# Designing a minibinder against a bacterial IPT/TIG domain-containing protein

The target is a bacterial IPT/TIG domain-containing protein.

Target sequence: MRKLAATIVIMLIASCGGSGLDPYPNDVPTHSPPLITRIDPESASPGDTVTIYGLGYSIIPAYNLVTFGSVSAVADSYDFLDPGSDGEFEILTVVIPDDVEAGINPVMVTVHRITSNDDVSIDIIP

Starting binder: SEEKIAIYIIIRLLKELRKKSGEEAKEYAEFIKRKIDQVKLEFPDDPDIIRILEILYEILEILANQ

Every structure and outcome here comes from a prediction model, and nothing was measured in a binding experiment.

## The target's Ile60 loop and beyond the contact surface

What happens with leucine in place of the binder's Glu2 and arginine in place of its Glu42? Glu2, on the first helix, lies against the target's Ile60. Glu42, on the second, hydrogen-bonds to the target's Ser58, His112 and Tyr63.

Result: The candidate underperforms the starting design in silico by a wide margin. Both new side chains touch Ile60, but the hydrogen bonds at position 42 vanish, the binder moves, and its Lys20 loses a salt bridge to the target's Asp82. Neither mutation can be blamed individually.

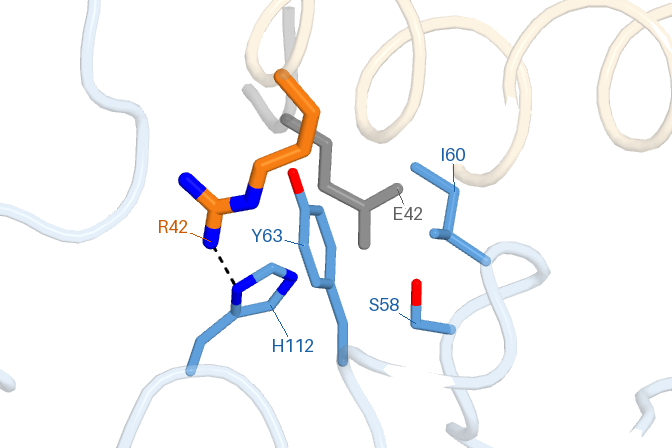
Arginine in place of Glu42, with the old side chain gray, the new one orange, and the target's Ser58, Ile60, Tyr63 and His112 blue. Dashes in these pictures mark polar contacts in a single prediction; the description keeps to bonds found in a majority of the models.

How about glutamine in place of Ile5, together with alanine in place of Glu27? Neither original residue touches the target consistently.

Result: The modelled interaction gets stronger, and this becomes the running best. The new residues make no lasting contact either, so the contacts explain neither the gain nor which mutation supplies it.

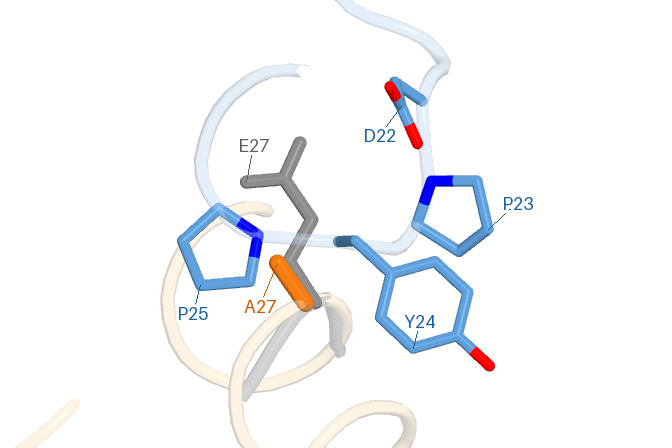
Alanine in place of Glu27, shown with target residues Asp22 to Pro25.

## Around the target's Phe80 and Phe89

What does serine in place of Arg12 do? This first-helix arginine forms a salt bridge with the target's Asp79 and rests against its Phe80.

Result: The modelled interaction becomes much weaker. Serine still touches Phe80, but the salt bridge is gone, the binder shifts, and its Glu16 comes away from Phe80. Arginine probably matters because it offers both a long stem for the ring and a positive tip for the acid.

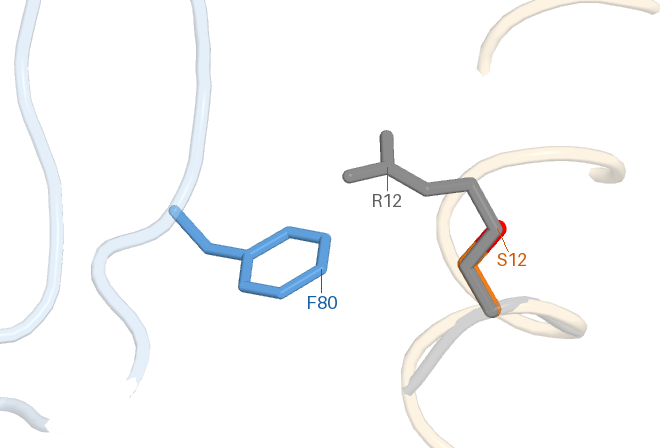
Serine in place of Arg12, with the target's Phe80.

What follows from lysine in place of Phe31? In the running best, this second-helix ring lies against the target's Glu90.

Result: The candidate underperforms badly in silico, and no reliable binding arrangement emerges. Lysine might seem a natural partner for glutamate, but the broad, nonpolar ring appears to do something that a flexible, charged chain cannot.

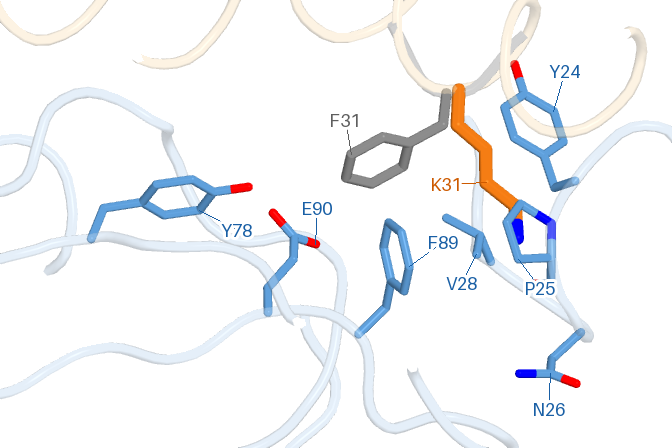
Lysine in place of Phe31, laid onto the earlier pose, with target residues including Tyr78, Phe89 and Glu90.

What about tryptophan in place of Ala27? The small alanine, on the second helix, has no consistent partner on the target.

Result: This candidate outperforms the running best in silico and takes over. Trp27 reaches the target's Leu55 and Phe89. As the binder resettles, its Leu13 also meets Phe89, and its Tyr28 hydrogen-bonds to the target's Asp82. The large ring likely covers a hydrophobic patch that alanine is too short to reach.

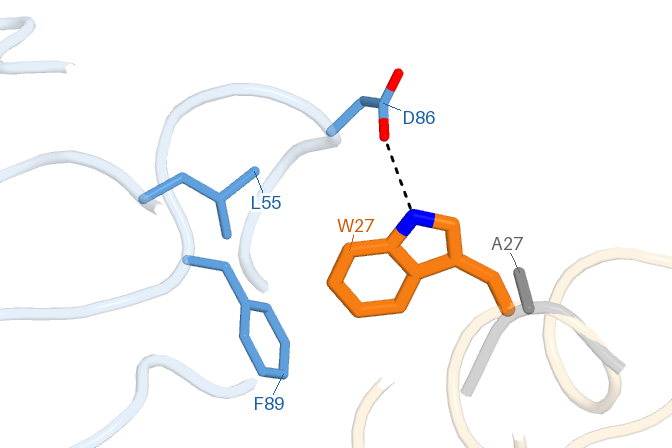
Tryptophan in place of Ala27, with the target's Leu55, Asp86 and Phe89.

## The target's loops at Tyr24, Ile59 and Tyr63

How does tryptophan in place of Leu41 fare? The leucine, late in the second helix, touches the target's Pro23 and Tyr24.

Result: The modelled interaction is essentially unchanged, so leucine stays. Tryptophan meets the target's Asn26 and Val28 instead, apparently trading one peripheral contact for another of similar value.

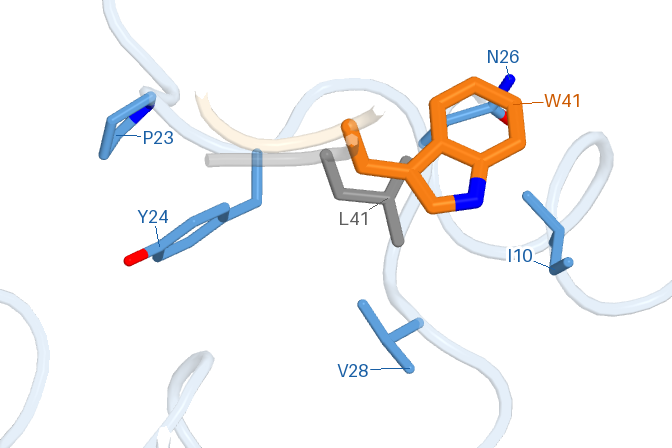
Tryptophan in place of Leu41, with target residues including Pro23, Tyr24, Asn26 and Val28.

What is the effect of glycine in place of Ala6? The methyl group of this first-helix alanine sits against the target's Ile59.

Result: The candidate ties with the running best in silico and is not kept. Glycine only grazes the target's Ile59 and Ile60, while the binder's Val39 picks up contact with Ile59, which may offset the missing methyl.

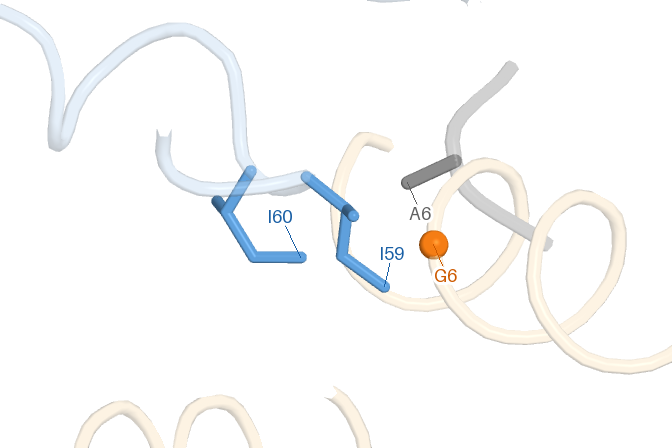
Glycine in place of Ala6, with the target's Ile59 and Ile60.

What happens with isoleucine in place of Glu42? The glutamate hydrogen-bonds to the target's Ser58, His112 and Tyr63, and leans on the rings of the latter two.

Result: The modelled interaction strengthens, making this the running best. The binder adjusts, and Ile42 nestles against the target's Ile60 and Tyr63 without those hydrogen bonds. A compact, nonpolar group probably suits this spot better than a charged one, which is costly to pull out of water. The earlier arginine reaches the same residues but carries a charge, though its partner mutation clouds the comparison.

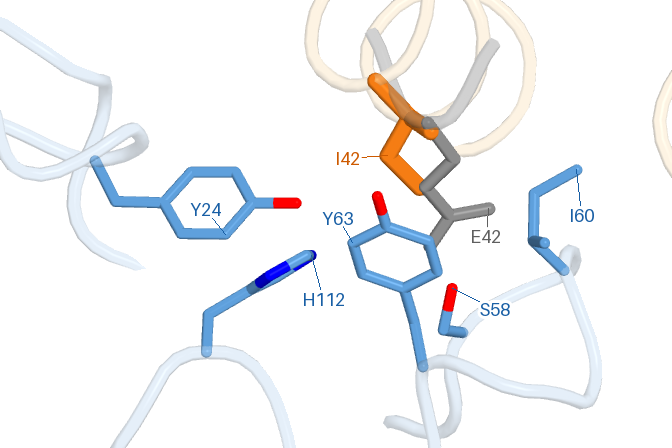
Isoleucine in place of Glu42, with target residues including Ser58, Ile60, Tyr63 and His112.

And methionine in place of Leu41? At this stage the leucine touches the target's Tyr24.

Result: In silico there is little to choose between them, and leucine remains. Methionine turns to the target's His112. As with tryptophan, a change of partner seems to count for little here.

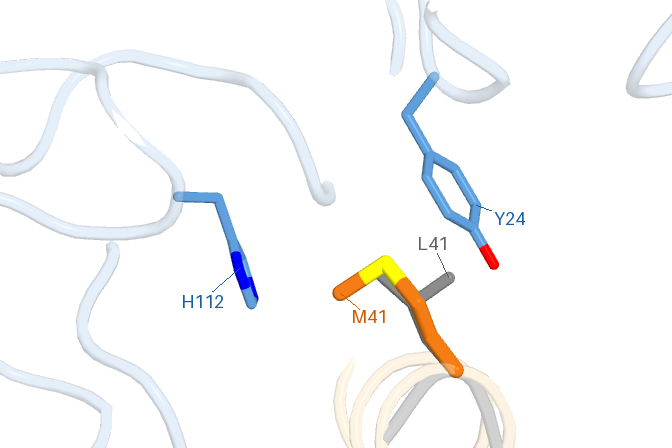
Methionine in place of Leu41, with the target's Tyr24 and His112.

## The target's Glu90, Asp82 and Ile59

What does tyrosine in place of Lys35 bring? This second-helix lysine forms a salt bridge with the target's Glu90, hydrogen-bonds to the backbone of its Tyr57 and lies along its Ile59.

Result: The modelled interaction weakens sharply. Tyrosine keeps the Ile59 contact and hydrogen-bonds to the target's Tyr78 and Glu90, but the salt bridge and backbone bond are lost. The binder moves: its Trp27 leaves the target's Leu55 for Ser85 and Asp86, and its Glu2 lets go of the target's Pro61 and Ala62. Lysine's charge and slender shape likely fit where a rigid ring disturbs the wider interface.

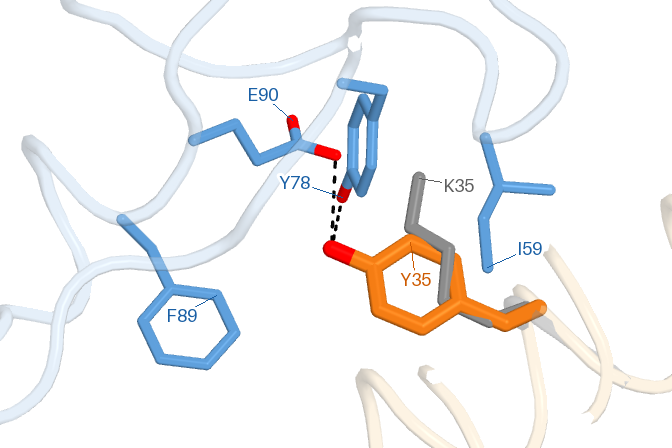
Tyrosine in place of Lys35, with the target's Ile59, Tyr78, Phe89 and Glu90.

How does asparagine in place of Glu16 compare? The first-helix glutamate touches the target's Phe80 and Asp82, bringing two negative charges close together.

Result: The candidate runs level with the running best in silico and is set aside. Asparagine replaces the repulsion with a hydrogen bond to Asp82, but it no longer reaches Phe80, and the binder's Leu13 loses the target's Phe89. The gain and losses may cancel.

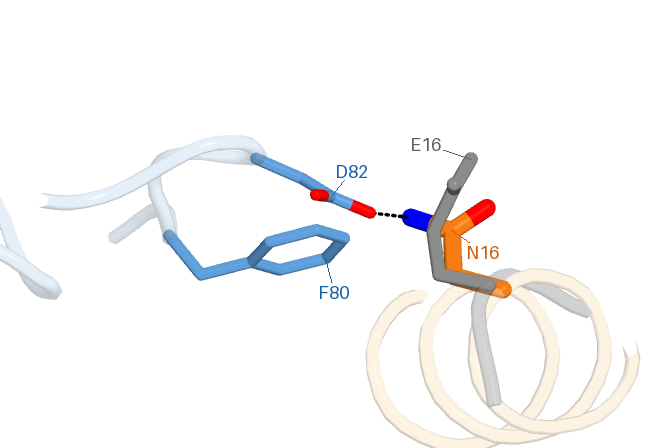
Asparagine in place of Glu16, with the target's Phe80 and Asp82.

What comes of lysine in place of Ala6, combined with asparagine in place of Tyr28? Ala6 sits against the target's Ile59, while Tyr28 hydrogen-bonds to the target's Asp82 and touches its Phe89.

Result: This pair heavily underperforms in silico. The binder docks differently, with Lys6 against the target's Ile60 and Asn28 lacking a regular partner. Crowding at position 6 or lost packing at position 28 could be responsible, and this candidate cannot separate the two.

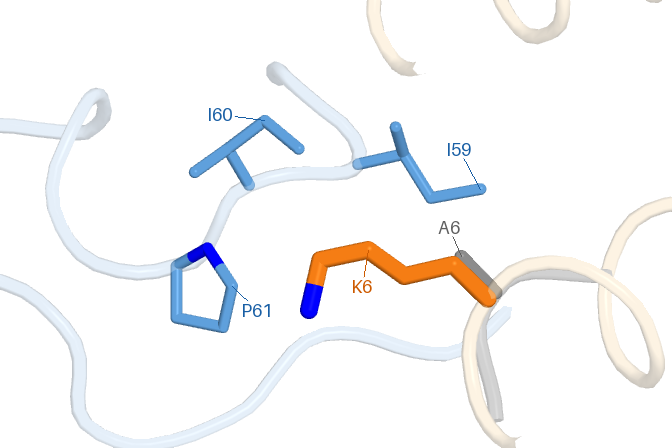
Lysine in place of Ala6, with the target's Ile59, Ile60 and Pro61.

## The rim of the site and the target's Phe89 patch

What changes with methionine in place of Glu2? The glutamate now lies against the target's Ile60 and Pro61 and hydrogen-bonds to the backbone of its Ala62.

Result: The modelled interaction holds steady, and Glu2 is retained. Methionine touches the same residues without the hydrogen bond, suggesting that the bond is dispensable or that nonpolar contact makes up for it.

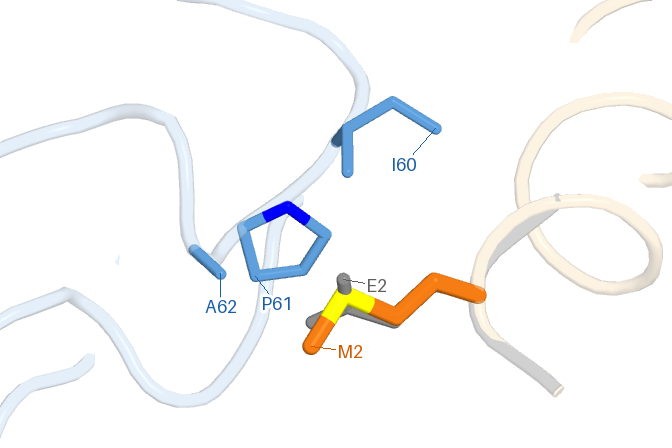
Methionine in place of Glu2, with the target's Ile60, Pro61 and Ala62.

What about leucine in place of Tyr28, on its own? The tyrosine links the target's Asp82, through a hydrogen bond, with its Phe89, through packing.

Result: No real difference shows in silico, so tyrosine stays. Leucine keeps the Phe89 contact and drops the bond. Since the earlier asparagine keeps neither, packing may be the more useful role, though that candidate also changes position 6.

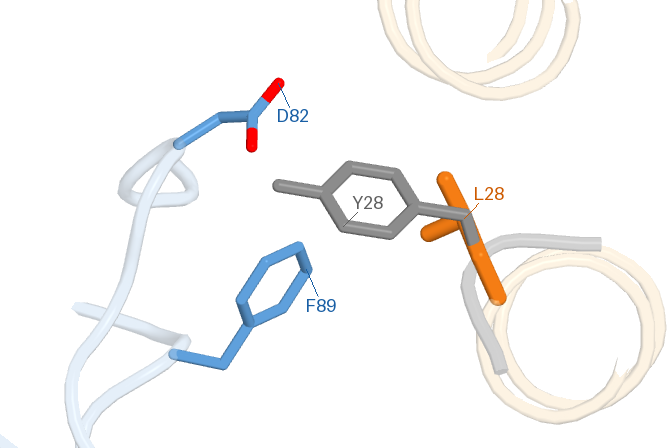
Leucine in place of Tyr28, with the target's Asp82 and Phe89.

How does lysine in place of Phe31 fare with Trp27 and Ile42 present? The phenylalanine now contacts both Phe89 and Glu90 of the target.

Result: The modelled interaction gets weaker, and Phe31 stays. Lysine touches Phe89 but forms no salt bridge with Glu90, and the binder slides so that its Trp27 loses the target's Leu55. The ring probably helps seat its neighbors on the hydrophobic patch.

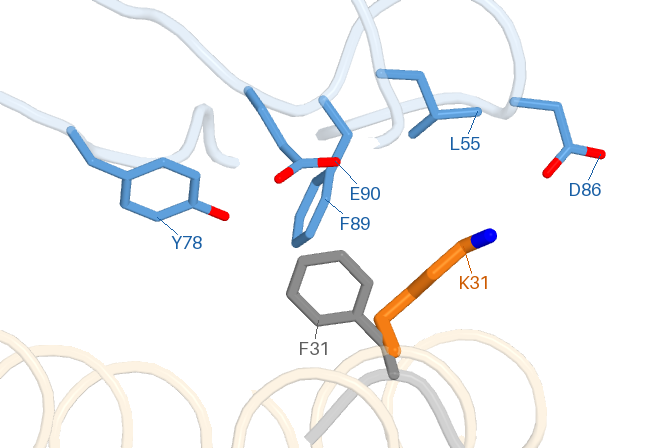
Lysine in place of Phe31, with target residues including Leu55, Phe89 and Glu90.

What does glutamine in place of Glu2 do? The glutamate's partners are still the target's Ile60, Pro61 and the backbone of Ala62.

Result: The candidate matches the running best in silico without replacing it. Glutamine preserves all these contacts, including the hydrogen bond, so the negative charge appears unnecessary.

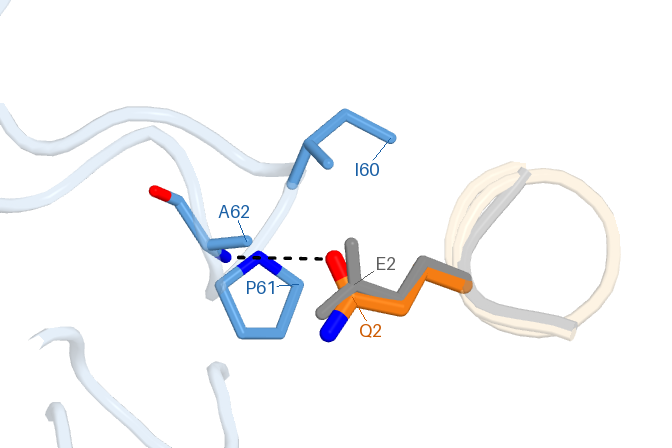
Glutamine in place of Glu2, with the target's Ile60, Pro61 and Ala62.

What happens with glutamate in place of Leu41? The leucine still rests against the target's Tyr24.

Result: The modelled interaction is no stronger or weaker to speak of, and leucine is kept. The binder shifts, and glutamate only brushes the target's His112. With aromatic, flexible and charged replacements all tolerated, this position seems to contribute little.

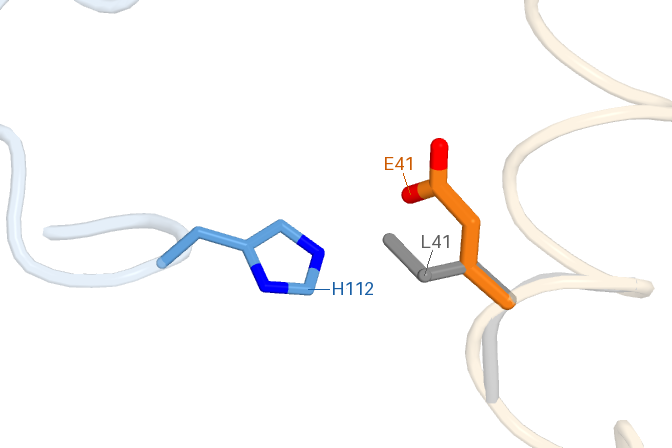
Glutamate in place of Leu41, with the target's His112.

## What this target wants from a binder

The best design overall carries glutamine in place of Ile5, tryptophan in place of Glu27 and isoleucine in place of Glu42. It far outperforms the starting design in silico, with a confidently predicted interface.

Final binder: SEEKQAIYIIIRLLKELRKKSGEEAKWYAEFIKRKIDQVKLIFPDDPDIIRILEILYEILEILANQ

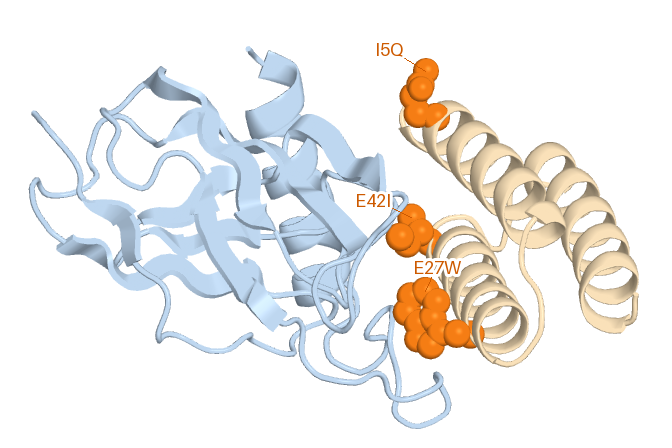
The final complex, with the target pale blue, the binder pale orange and the side chains that differ from the start as orange spheres.

The predictions favor nonpolar coverage of two target surfaces. Around Leu55 and Phe89, they favor aromatic rings at binder positions 27 and 31, with tyrosine or leucine at 28. At the target's Ile60 and Tyr63, they favor isoleucine over glutamate at binder position 42. The binder's Ile9, Ile10, Leu13 and Phe43 add nonpolar contacts but are never varied, so their importance is untested.

The predictions also favor long, positive side chains facing the target's acids: binder Arg12 at Asp79, and binder Lys35 at Glu90 and the Tyr57 backbone. Binder positions 2, 16 and 41 tolerate the single mutations tried, and position 6 accepts alanine or glycine.

The changes to avoid, by these predictions, are shortening Arg12 to serine, putting a ring at position 35 and putting lysine at position 31. Both paired mutations that add a positive charge near the target's Ile60 also fare poorly, though the cause is unresolved. A new hydrogen bond is not enough to strengthen the modelled interaction when it comes at the expense of a salt bridge or nonpolar packing.